The target is Troponin C from Gallus gallus, and the binder is a 67-residue minibinder.

Target sequence: ASMTDQQAEARAFLSEEMIAEFKAAFDMFDADGGGDISTKELGTVMRMLGQNPTKCELDAIICEVDEDGSGTIDFEEFLVMMVRQMKEDA
Starting binder sequence: QLLSSATSARNLLKIFPDFTIELVKYLREIRRERRRNGEEITEEEEKEEIREAALEPAEIFRARLNQ

The predicted pose of the binder on its target:
């Protein structure tokens, strides 16, 4: 399925309440308010969790949802990432 | 080298959304407790509280990963 189809599916999987909760978390991760999560911001979160990712590892994480090559994670891509993990945990 | 990076990225790809889920649960509990106590704060105050509050679930989550 295309990324656009996956984004629509992700929103359909989540309640409006959960989408709003994930938006609040996304905005917290987006510390400079650019509207997306950069490798720098992702790295900051991962280091807070005691991880020491390389740039290559951070790029690989973003690449999983970044089909257009922007190099960042926007909110729609973030929701796809979240839903993928929730389904795997189920 | 490449296999190591892909394996590490896969582990990190799991960690980030897992933490986000725990953060949301923690924030939901804080909001619920605040309402129960009759406390009100502005949306701006809540956003700042969330940023500071995220440090605590991050510490707990990090300790779990070091099991």
């Amino acid at each position: 399925a295309s990324m656009t189809d996956q984004q629509a599916e992700a929103r359909a999987f989540l309640s409006e309440e959960m989408i709003a909760e994930f938006k609040a978390a996304f905005d917290m991760f987006d510390a400079d308010g650019g509207g997306d999560i950069s490798t720098k911001e992702l790295g900051t979160v991962m280091r807070m969790l005691g991880q020491n990712p390389t740039k290559c590892e951070l790029d690989a994480i973003i690449c999983e949802v970044d089909e257009d090559g922007s190099g960042t994670i926007d909110f729609e891509e973030f929701l796809v990432m979240m839903v993928r993990q929730m389904k795997e945990d189920a | 080298q490449l296999l190591s990076s892909a394996t590490s990225a896969r582990n990190l790809l799991k960690i980030f959304p897992d933490f986000t889920i725990e953060l949301v649960k923690y924030l939901r509990e804080i909001r619920r407790e605040r309402r129960r106590n009759g406390e009100e704060i502005t949306e701006e105050e809540e956003k700042e509280e969330i940023r500071e509050a995220a440090l605590e679930p991050a510490e707990i989550f990090r300790a779990r990963l070091n099991q």

Every structure here is a computer prediction, and every verdict on binding is read from how good the interface looks in those predictions; nothing was measured.

Step 1. When comparing with the starting design, could you kindly tell me if the S8R, K14R and R28V version, with all three mutations on the binder's helix 1, has improved binding to the target?
Result: Yes, binding is predicted to improve. Ser8 had a hydrogen bond to the target's Glu57, and Arg8 makes a salt bridge with it. Lys14 lay against the target's Gln85, while Arg14 pairs with Asp89. Arg28 gives up a salt bridge with Glu21, and Val28 packs against Glu17 and Glu21 instead. The new positive-to-negative pairings at 8 and 14 may outweigh the one lost at 28, though the three changes are not separated. All three carry forward as the current lead.

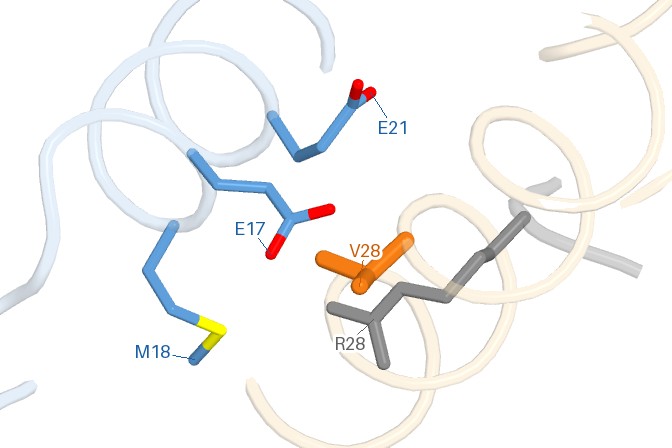
Close-up of R28V near target residues Glu17, Met18 and Glu21, with the old side chain in gray, the new one in orange and the target in blue. Here and below, any dashes link polar atoms that lie close in one sampled model; the text follows the consensus of the predictions, so the two can differ.

Step 2. What's the likely effect of R8F, L12K and P17Y, all on helix 1?
Result: Likely a loss in binding. Phe8 still touches the target's Glu57 but cannot form Arg8's salt bridge. Lys12 trades Leu12's contact with Glu57 for Met46 and Ile61, plus a hydrogen bond to Gln51. Tyr17 keeps Met82 and Gln85, loses Met81, and gains Met86 and a hydrogen bond to Asp89. The missing charge at 8 may matter more than the added contacts, but three mutations moved together. The current lead stays.

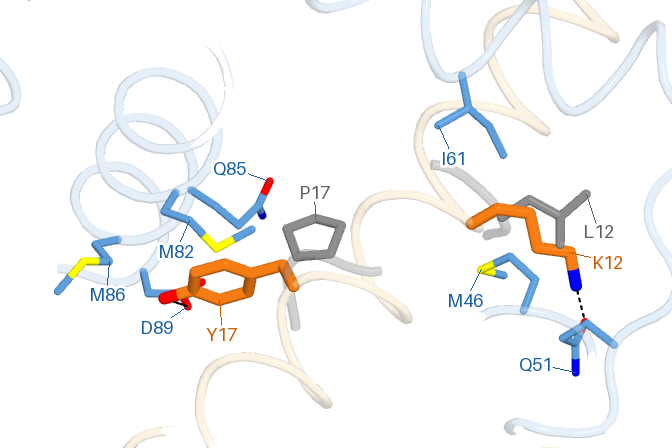
Close-up of P17Y and L12K, with target residues Met46, Gln51, Ile61, Met82, Gln85, Met86 and Asp89.

Step 3. Quick sanity check on R8K and L23V, both on helix 1: gain, loss, or wash?
Result: A wash, by prediction. Lys8 keeps the salt bridge with the target's Glu57 and adds a hydrogen bond to the backbone of Asn52. Leu23 only grazed Ala25, Met28 and Phe29, and Val23 holds no steady contact. Since lysine and arginine are both positive, either may serve beside Glu57. The current lead keeps Arg8 and Leu23.

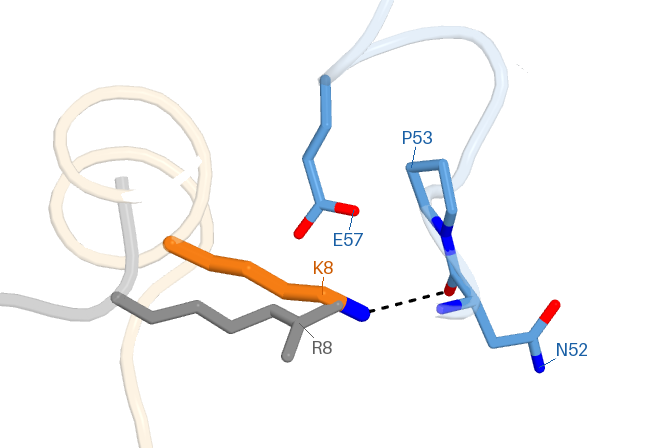
Close-up of R8K beside target residues Asn52, Pro53 and Glu57.

Step 4. When comparing with the current lead, could you kindly tell me if the version with L13A on helix 1 and F61I on helix 2 has improved binding?
Result: Yes, and the predicted improvement is large. Leu13 packed on the target's Ile61 and Glu64, whereas Ala13 just brushes Ile61. On the other helix, the binder's Phe61 hardly met the target's Leu49, and its replacement, Ile61, packs on it properly. Asp18 also loses its contacts with the target's Gln85. Contacts disappear as well as form, so they don't explain so big a gain, nor show which mutation drives it. Both carry forward.

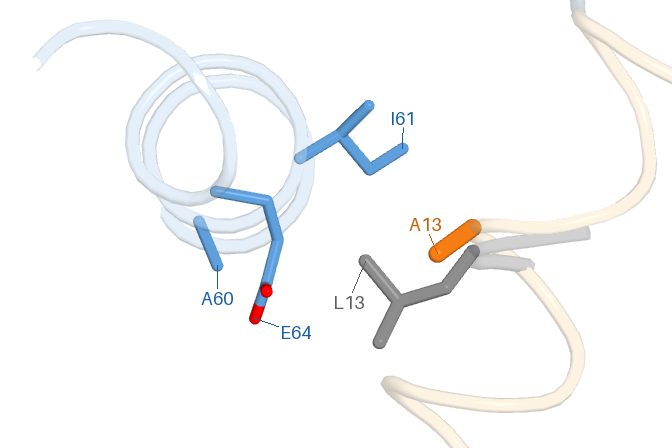
Close-up of L13A, with target residues Ala60, Ile61 and Glu64.

Step 5. What's the likely effect of R31I on helix 1 together with R51M on helix 2?
Result: Likely a large loss in binding. Arg31 packs on the target's Glu21 and forms a salt bridge with it; Ile31 merely skims Ala24. Met51 still packs on Met28, just as Arg51 did. Losing the charge pair at 31 is therefore the likelier culprit, although the pair was tested only together. The current lead stays.

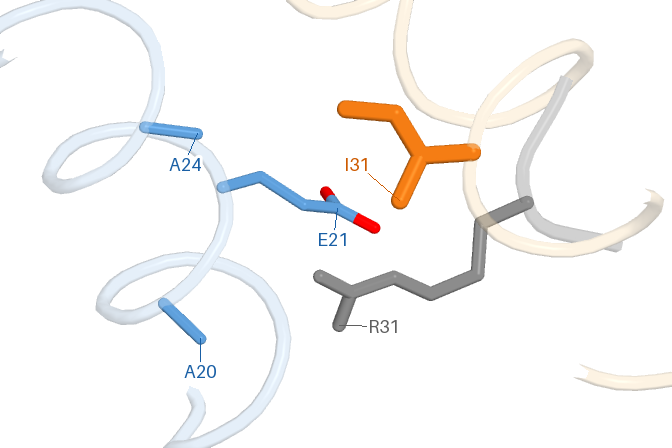
Close-up of R31I near target residues Ala20, Glu21 and Ala24.

Step 6. Quick sanity check on L12K and F16Y, both on helix 1: gain, loss, or wash?
Result: A large predicted loss. The prediction doesn't settle on a binding position, so no new contacts can be trusted. In the current lead, Leu12 packs on the target's Glu57, and Phe16 is surrounded by Phe29, Leu42, Val45, Phe78, Met81 and Met82. Tyrosine's polar hydroxyl may sit badly in such a greasy pocket, but Lys12 could share the blame. The lead is unchanged.

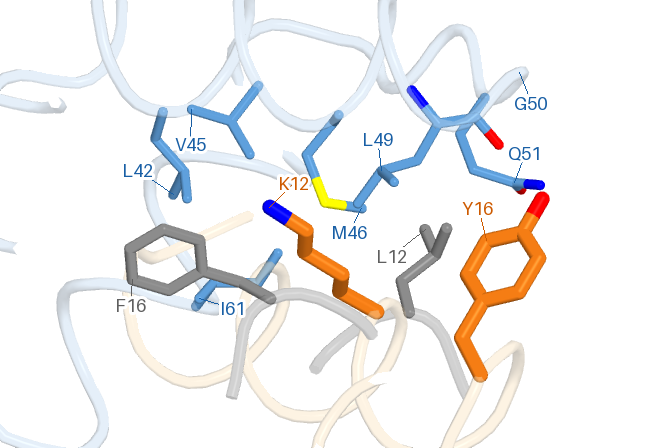
Close-up of F16Y and L12K, laid onto the earlier design's pose, with target residues Leu42, Val45, Met46, Leu49, Gly50, Gln51 and Ile61.

Step 7. When comparing with the current lead, could you kindly tell me if the L12Y, A13G and R35Y version, again all helix 1, has improved binding?
Result: No, binding is predicted to decline. Tyr12 reaches much further than Leu12, packing on the target's Met46, Gln51, Pro53, Glu57 and Ile61. Gly13 makes only light contact with Ile61 and Gln85. Tyr35 loses the salt bridge that Arg35 made with Glu17. That lost charge pair may cost more than the wider contact at 12 brings, though the mutations aren't separated. The current lead stays.

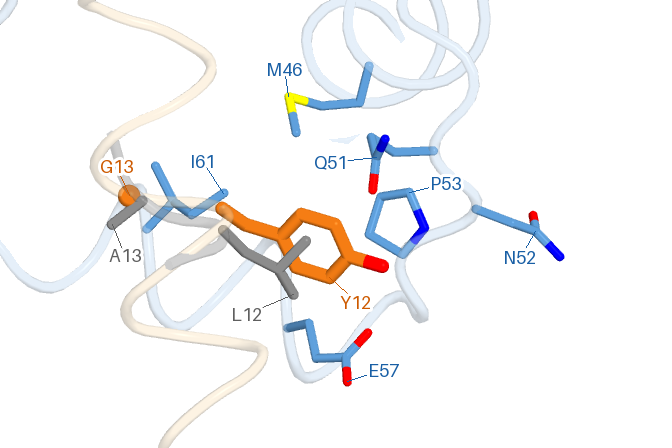
Close-up of L12Y and A13G, with target residues Met46, Gln51, Asn52, Pro53, Glu57 and Ile61.

Step 8. What's the likely effect of L27F and R31Y, one helical turn apart on helix 1?
Result: Likely a large loss in binding. Phe27 packs on the target's Glu21, as Leu27 did. Tyr31 scarcely meets Glu21 and has no salt bridge to offer. As with R31I, an uncharged side chain replaces Arg31 opposite an acidic residue, which may be the reason, but L27F came along too. The lead is unchanged.

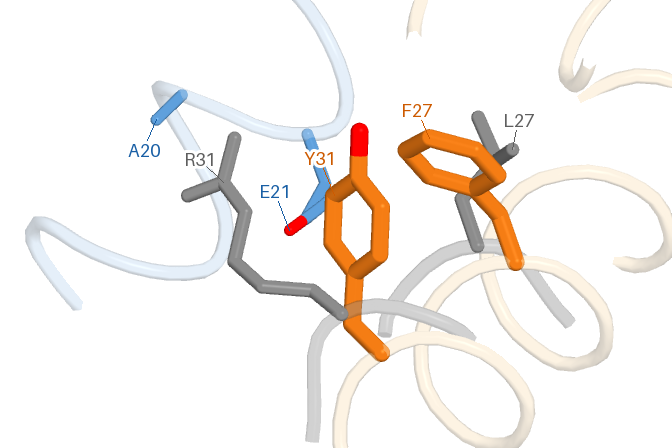
Close-up of L27F and R31Y beside target residues Ala20 and Glu21.

Step 9. Quick sanity check on P17T and D18E, neighbors on helix 1: gain, loss, or wash?
Result: A predicted loss. Thr17 keeps Pro17's contacts with the target's Met81, Met82 and Gln85 and adds a hydrogen bond to Gln85. Glu18 packs on Gln85 but remains, like Asp18, a negative charge close to the negative Asp89. Local contacts are kept or increased, so they don't explain the decline. The current lead stays.

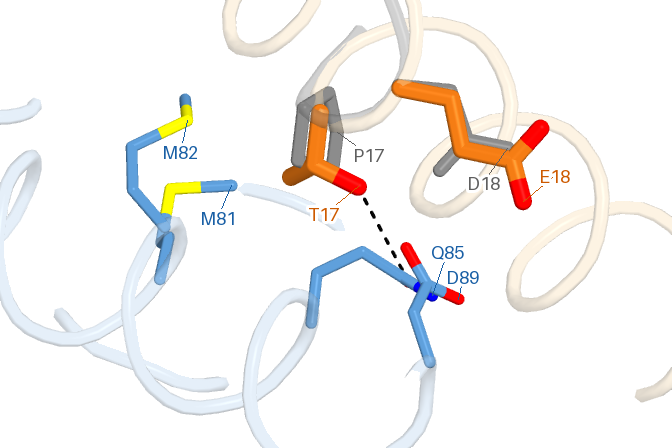
Close-up of P17T and D18E, with target residues Met81, Met82, Gln85 and Asp89.

Step 10. When comparing with the current lead, could you kindly tell me if the L12Q and K25E version, both on helix 1, has improved binding?
Result: Yes, binding is predicted to improve. Gln12 packs on the target's Glu57, as Leu12 did, and position 25 has no steady target contact before or after. The modelled salt bridge between Arg8 and Glu57 even drops out. A polar side chain may suit the charged Glu57 better than a greasy one, but the contacts don't settle it. Gln12 and Glu25 carry forward.

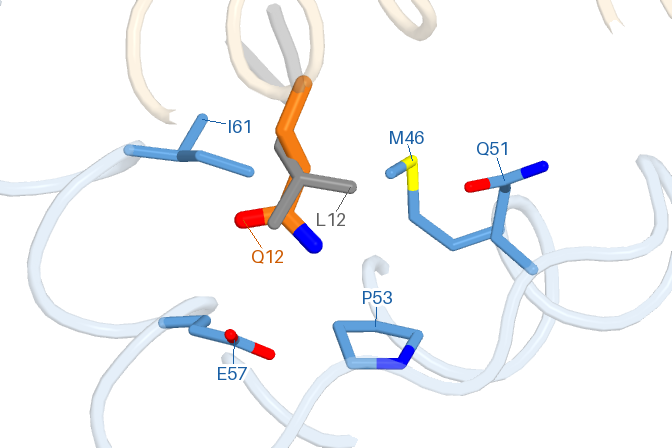
Close-up of L12Q, with target residues Met46, Gln51, Pro53, Glu57 and Ile61.

Step 11. What's the likely effect of Q1H in the leading loop, with V24A and L27G on helix 1?
Result: Likely a large loss in binding. No dependable binding position emerges, so the new contacts can't be read. In the current lead, Gln1 touches nothing steadily, Val24 packs on the target's Met18, Glu21 and Phe22, and Leu27 packs on Glu21. Trimming two contacting side chains may be the cause. The lead is unchanged.

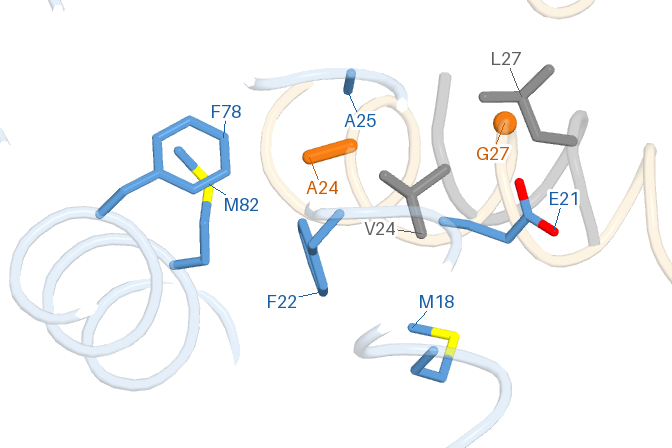
Close-up of V24A and L27G, laid onto the earlier design's pose, with target residues Met18, Glu21, Phe22, Ala25, Phe78 and Met82.

Step 12. Quick sanity check on P17S, V24A and L27G, all on helix 1: gain, loss, or wash?
Result: A large predicted loss. Ser17 keeps only the target's Gln85, losing Met81 and Met82. The binder's Ala24 still meets Met18, Glu21 and Phe22, but Gly27, with no side chain, hardly touches Glu21. Less bulk at the interface is a plausible reason, shared among three mutations. The current lead stays.

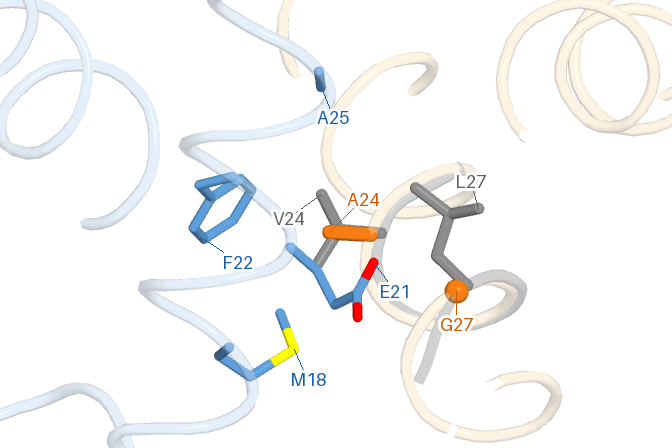
Close-up of V24A and L27G, with target residues Met18, Glu21, Phe22 and Ala25.

Step 13. When comparing with the current lead, could you kindly tell me if the version with just V24A and L27G has improved binding?
Result: No, binding is predicted to decline by a large margin. The binder's Ala24 again keeps Val24's contacts, and Gly27 again barely reaches Glu21. Ile50, on helix 2, also loses the target's Ala24 and Met28. The damage thus needs neither Q1H nor P17S, and the missing side chain at 27 is a plausible source. The lead is unchanged.

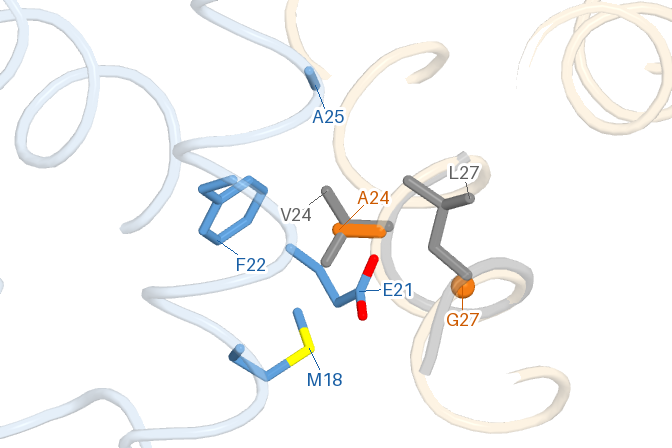
Close-up of V24A and L27G without other mutations, near target residues Met18, Glu21, Phe22 and Ala25.

Step 14. What's the likely effect of S5P, early in helix 1, with I50T on helix 2?
Result: Likely a large loss in binding. The predicted complex finds no reliable arrangement. Ser5 had no steady target contact, while Ile50 packed on the target's Ala24 and Met28. This pair alone can't show which mutation does the harm. The current lead stays.

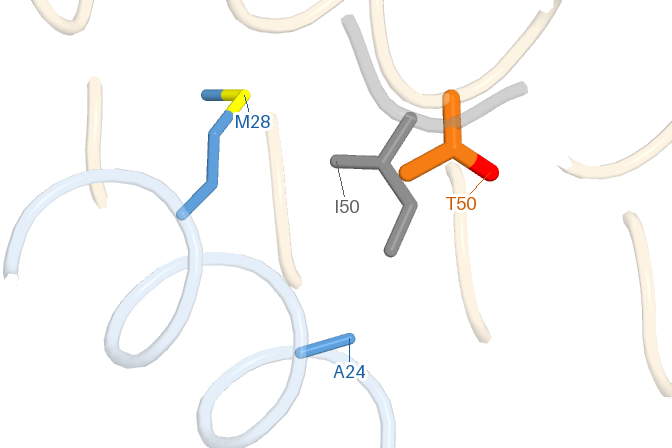
Close-up of I50T, laid onto the earlier design's pose, with target residues Ala24 and Met28.

Step 15. Quick sanity check on P17S with I50T: gain, loss, or wash?
Result: A wash, by prediction. Thr50 still packs on the target's Ala24 and Met28, and Ser17 keeps Met82 and Gln85 while losing Met81. Threonine seems tolerable at 50 here, which shifts suspicion for step 14 toward S5P. The lead is unchanged.

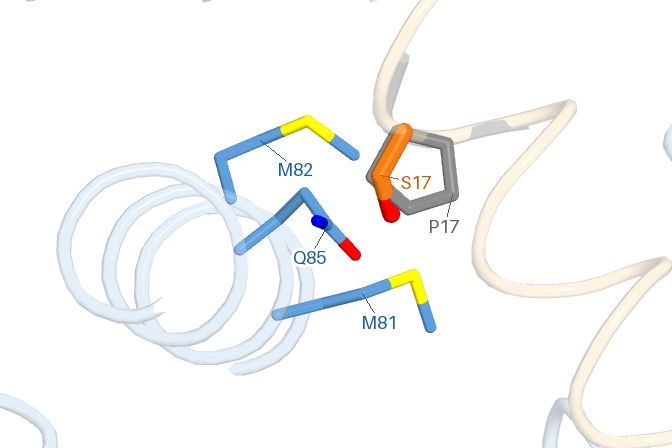
Close-up of P17S, with target residues Met81, Met82 and Gln85.

Step 16. When comparing with the current lead, could you kindly tell me if the version with S5P on helix 1 and E49L on helix 2 has improved binding?
Result: No, a large decline is predicted, again without a trustworthy binding position. Neither Ser5 nor Glu49 had a steady target contact, so lost contacts at these sites don't explain it. S5P is common to both failed predictions, and proline's rigid ring may disturb the helix. The current lead stays.

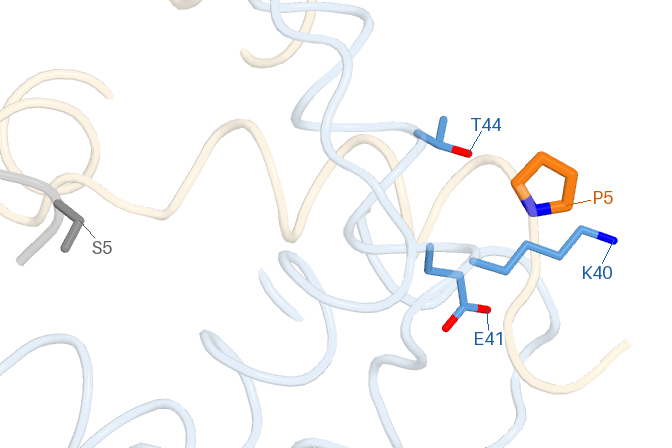
Close-up of S5P, laid onto the earlier design's pose, with target residues Lys40, Glu41 and Thr44.

Step 17. What's the likely effect of P17S with E48R, the latter on helix 2?
Result: Likely a loss in binding. Ser17 makes the same contacts as in step 15, and position 48 has no steady target contact with either residue. The contacts therefore don't explain why this pair fares worse than that one. The lead is unchanged.

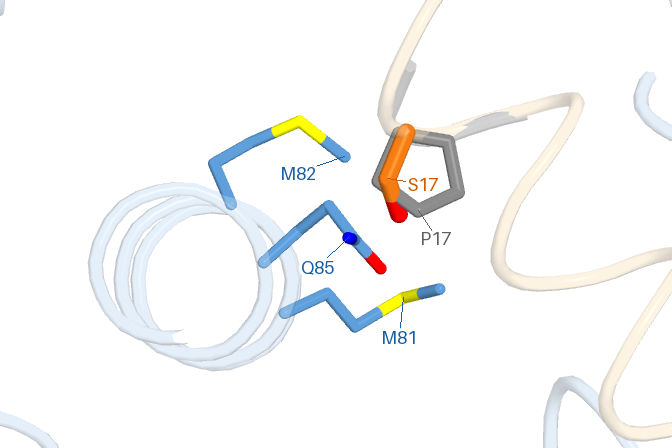
Close-up of P17S in the variant that also carries E48R, with target residues Met81, Met82 and Gln85.

Step 18. Quick sanity check on P17S and V24A, both on helix 1: gain, loss, or wash?
Result: A predicted loss. Ser17 keeps only the target's Gln85, and the binder's Ala24 keeps Glu21 and Phe22 but loses Met18. Smaller side chains covering less of the target may be why. Adding L27G to this same pair, as in step 12, gave a larger loss, which points to a cost from glycine at 27. The current lead stays.

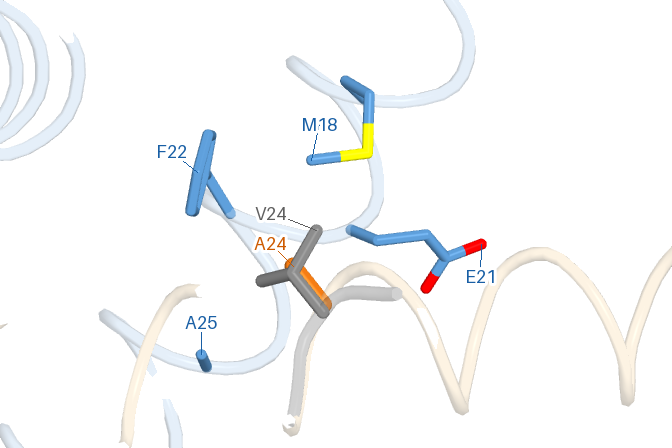
Close-up of V24A, with target residues Met18, Glu21, Phe22 and Ala25.

The overall best is the lead set at step 10, carrying S8R, L12Q, L13A, K14R, K25E, R28V and F61I. It is predicted to bind far better than the starting design.

Final binder sequence: QLLSSATRARNQARIFPDFTIELVEYLVEIRRERRRNGEEITEEEEKEEIREAALEPAEIIRARLNQ

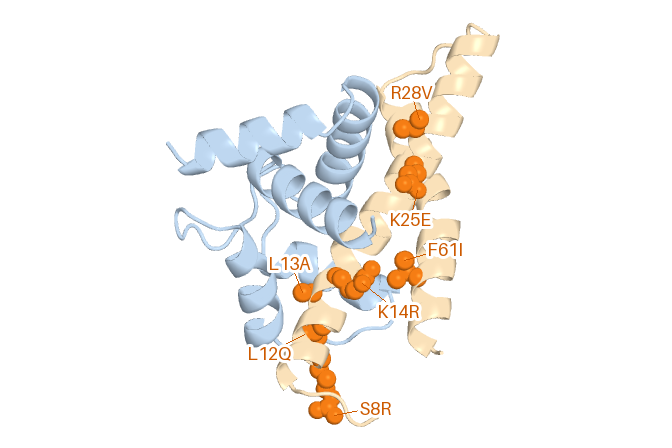
The whole final complex, with the target in pale blue, the binder in pale orange and the side chains that differ from the start as orange spheres.

What does this target want from a binder? The predictions favor a helix with a greasy face and positive charges around it. Phe16 fills the pocket lined by Phe29, Leu42, Val45, Phe78, Met81 and Met82, and Phe19 and Thr20 pack nearby; the one change tried at 16, to tyrosine, came with a large loss, though paired with L12K. Keep arginine at 31 and 35, facing Glu21 and Glu17: each set that removed one lost ground. At 8, arginine or lysine both look suitable, even though the final model doesn't show the salt bridge to Glu57. Arginine at 14 can pair with Asp89.

Keep real side chains at 24 and 27, above all avoiding glycine at 27. Alanine at 13, isoleucine at 61 and glutamine at 12 all arrived in winning pairs, so their separate worth is unproven. Proline at 17 was never bettered by tyrosine, threonine or serine, though serine with I50T was level. Avoid proline at 5, and don't assume that more contacts mean a better prediction: Tyr12 and Thr17 both added contacts in versions that lost.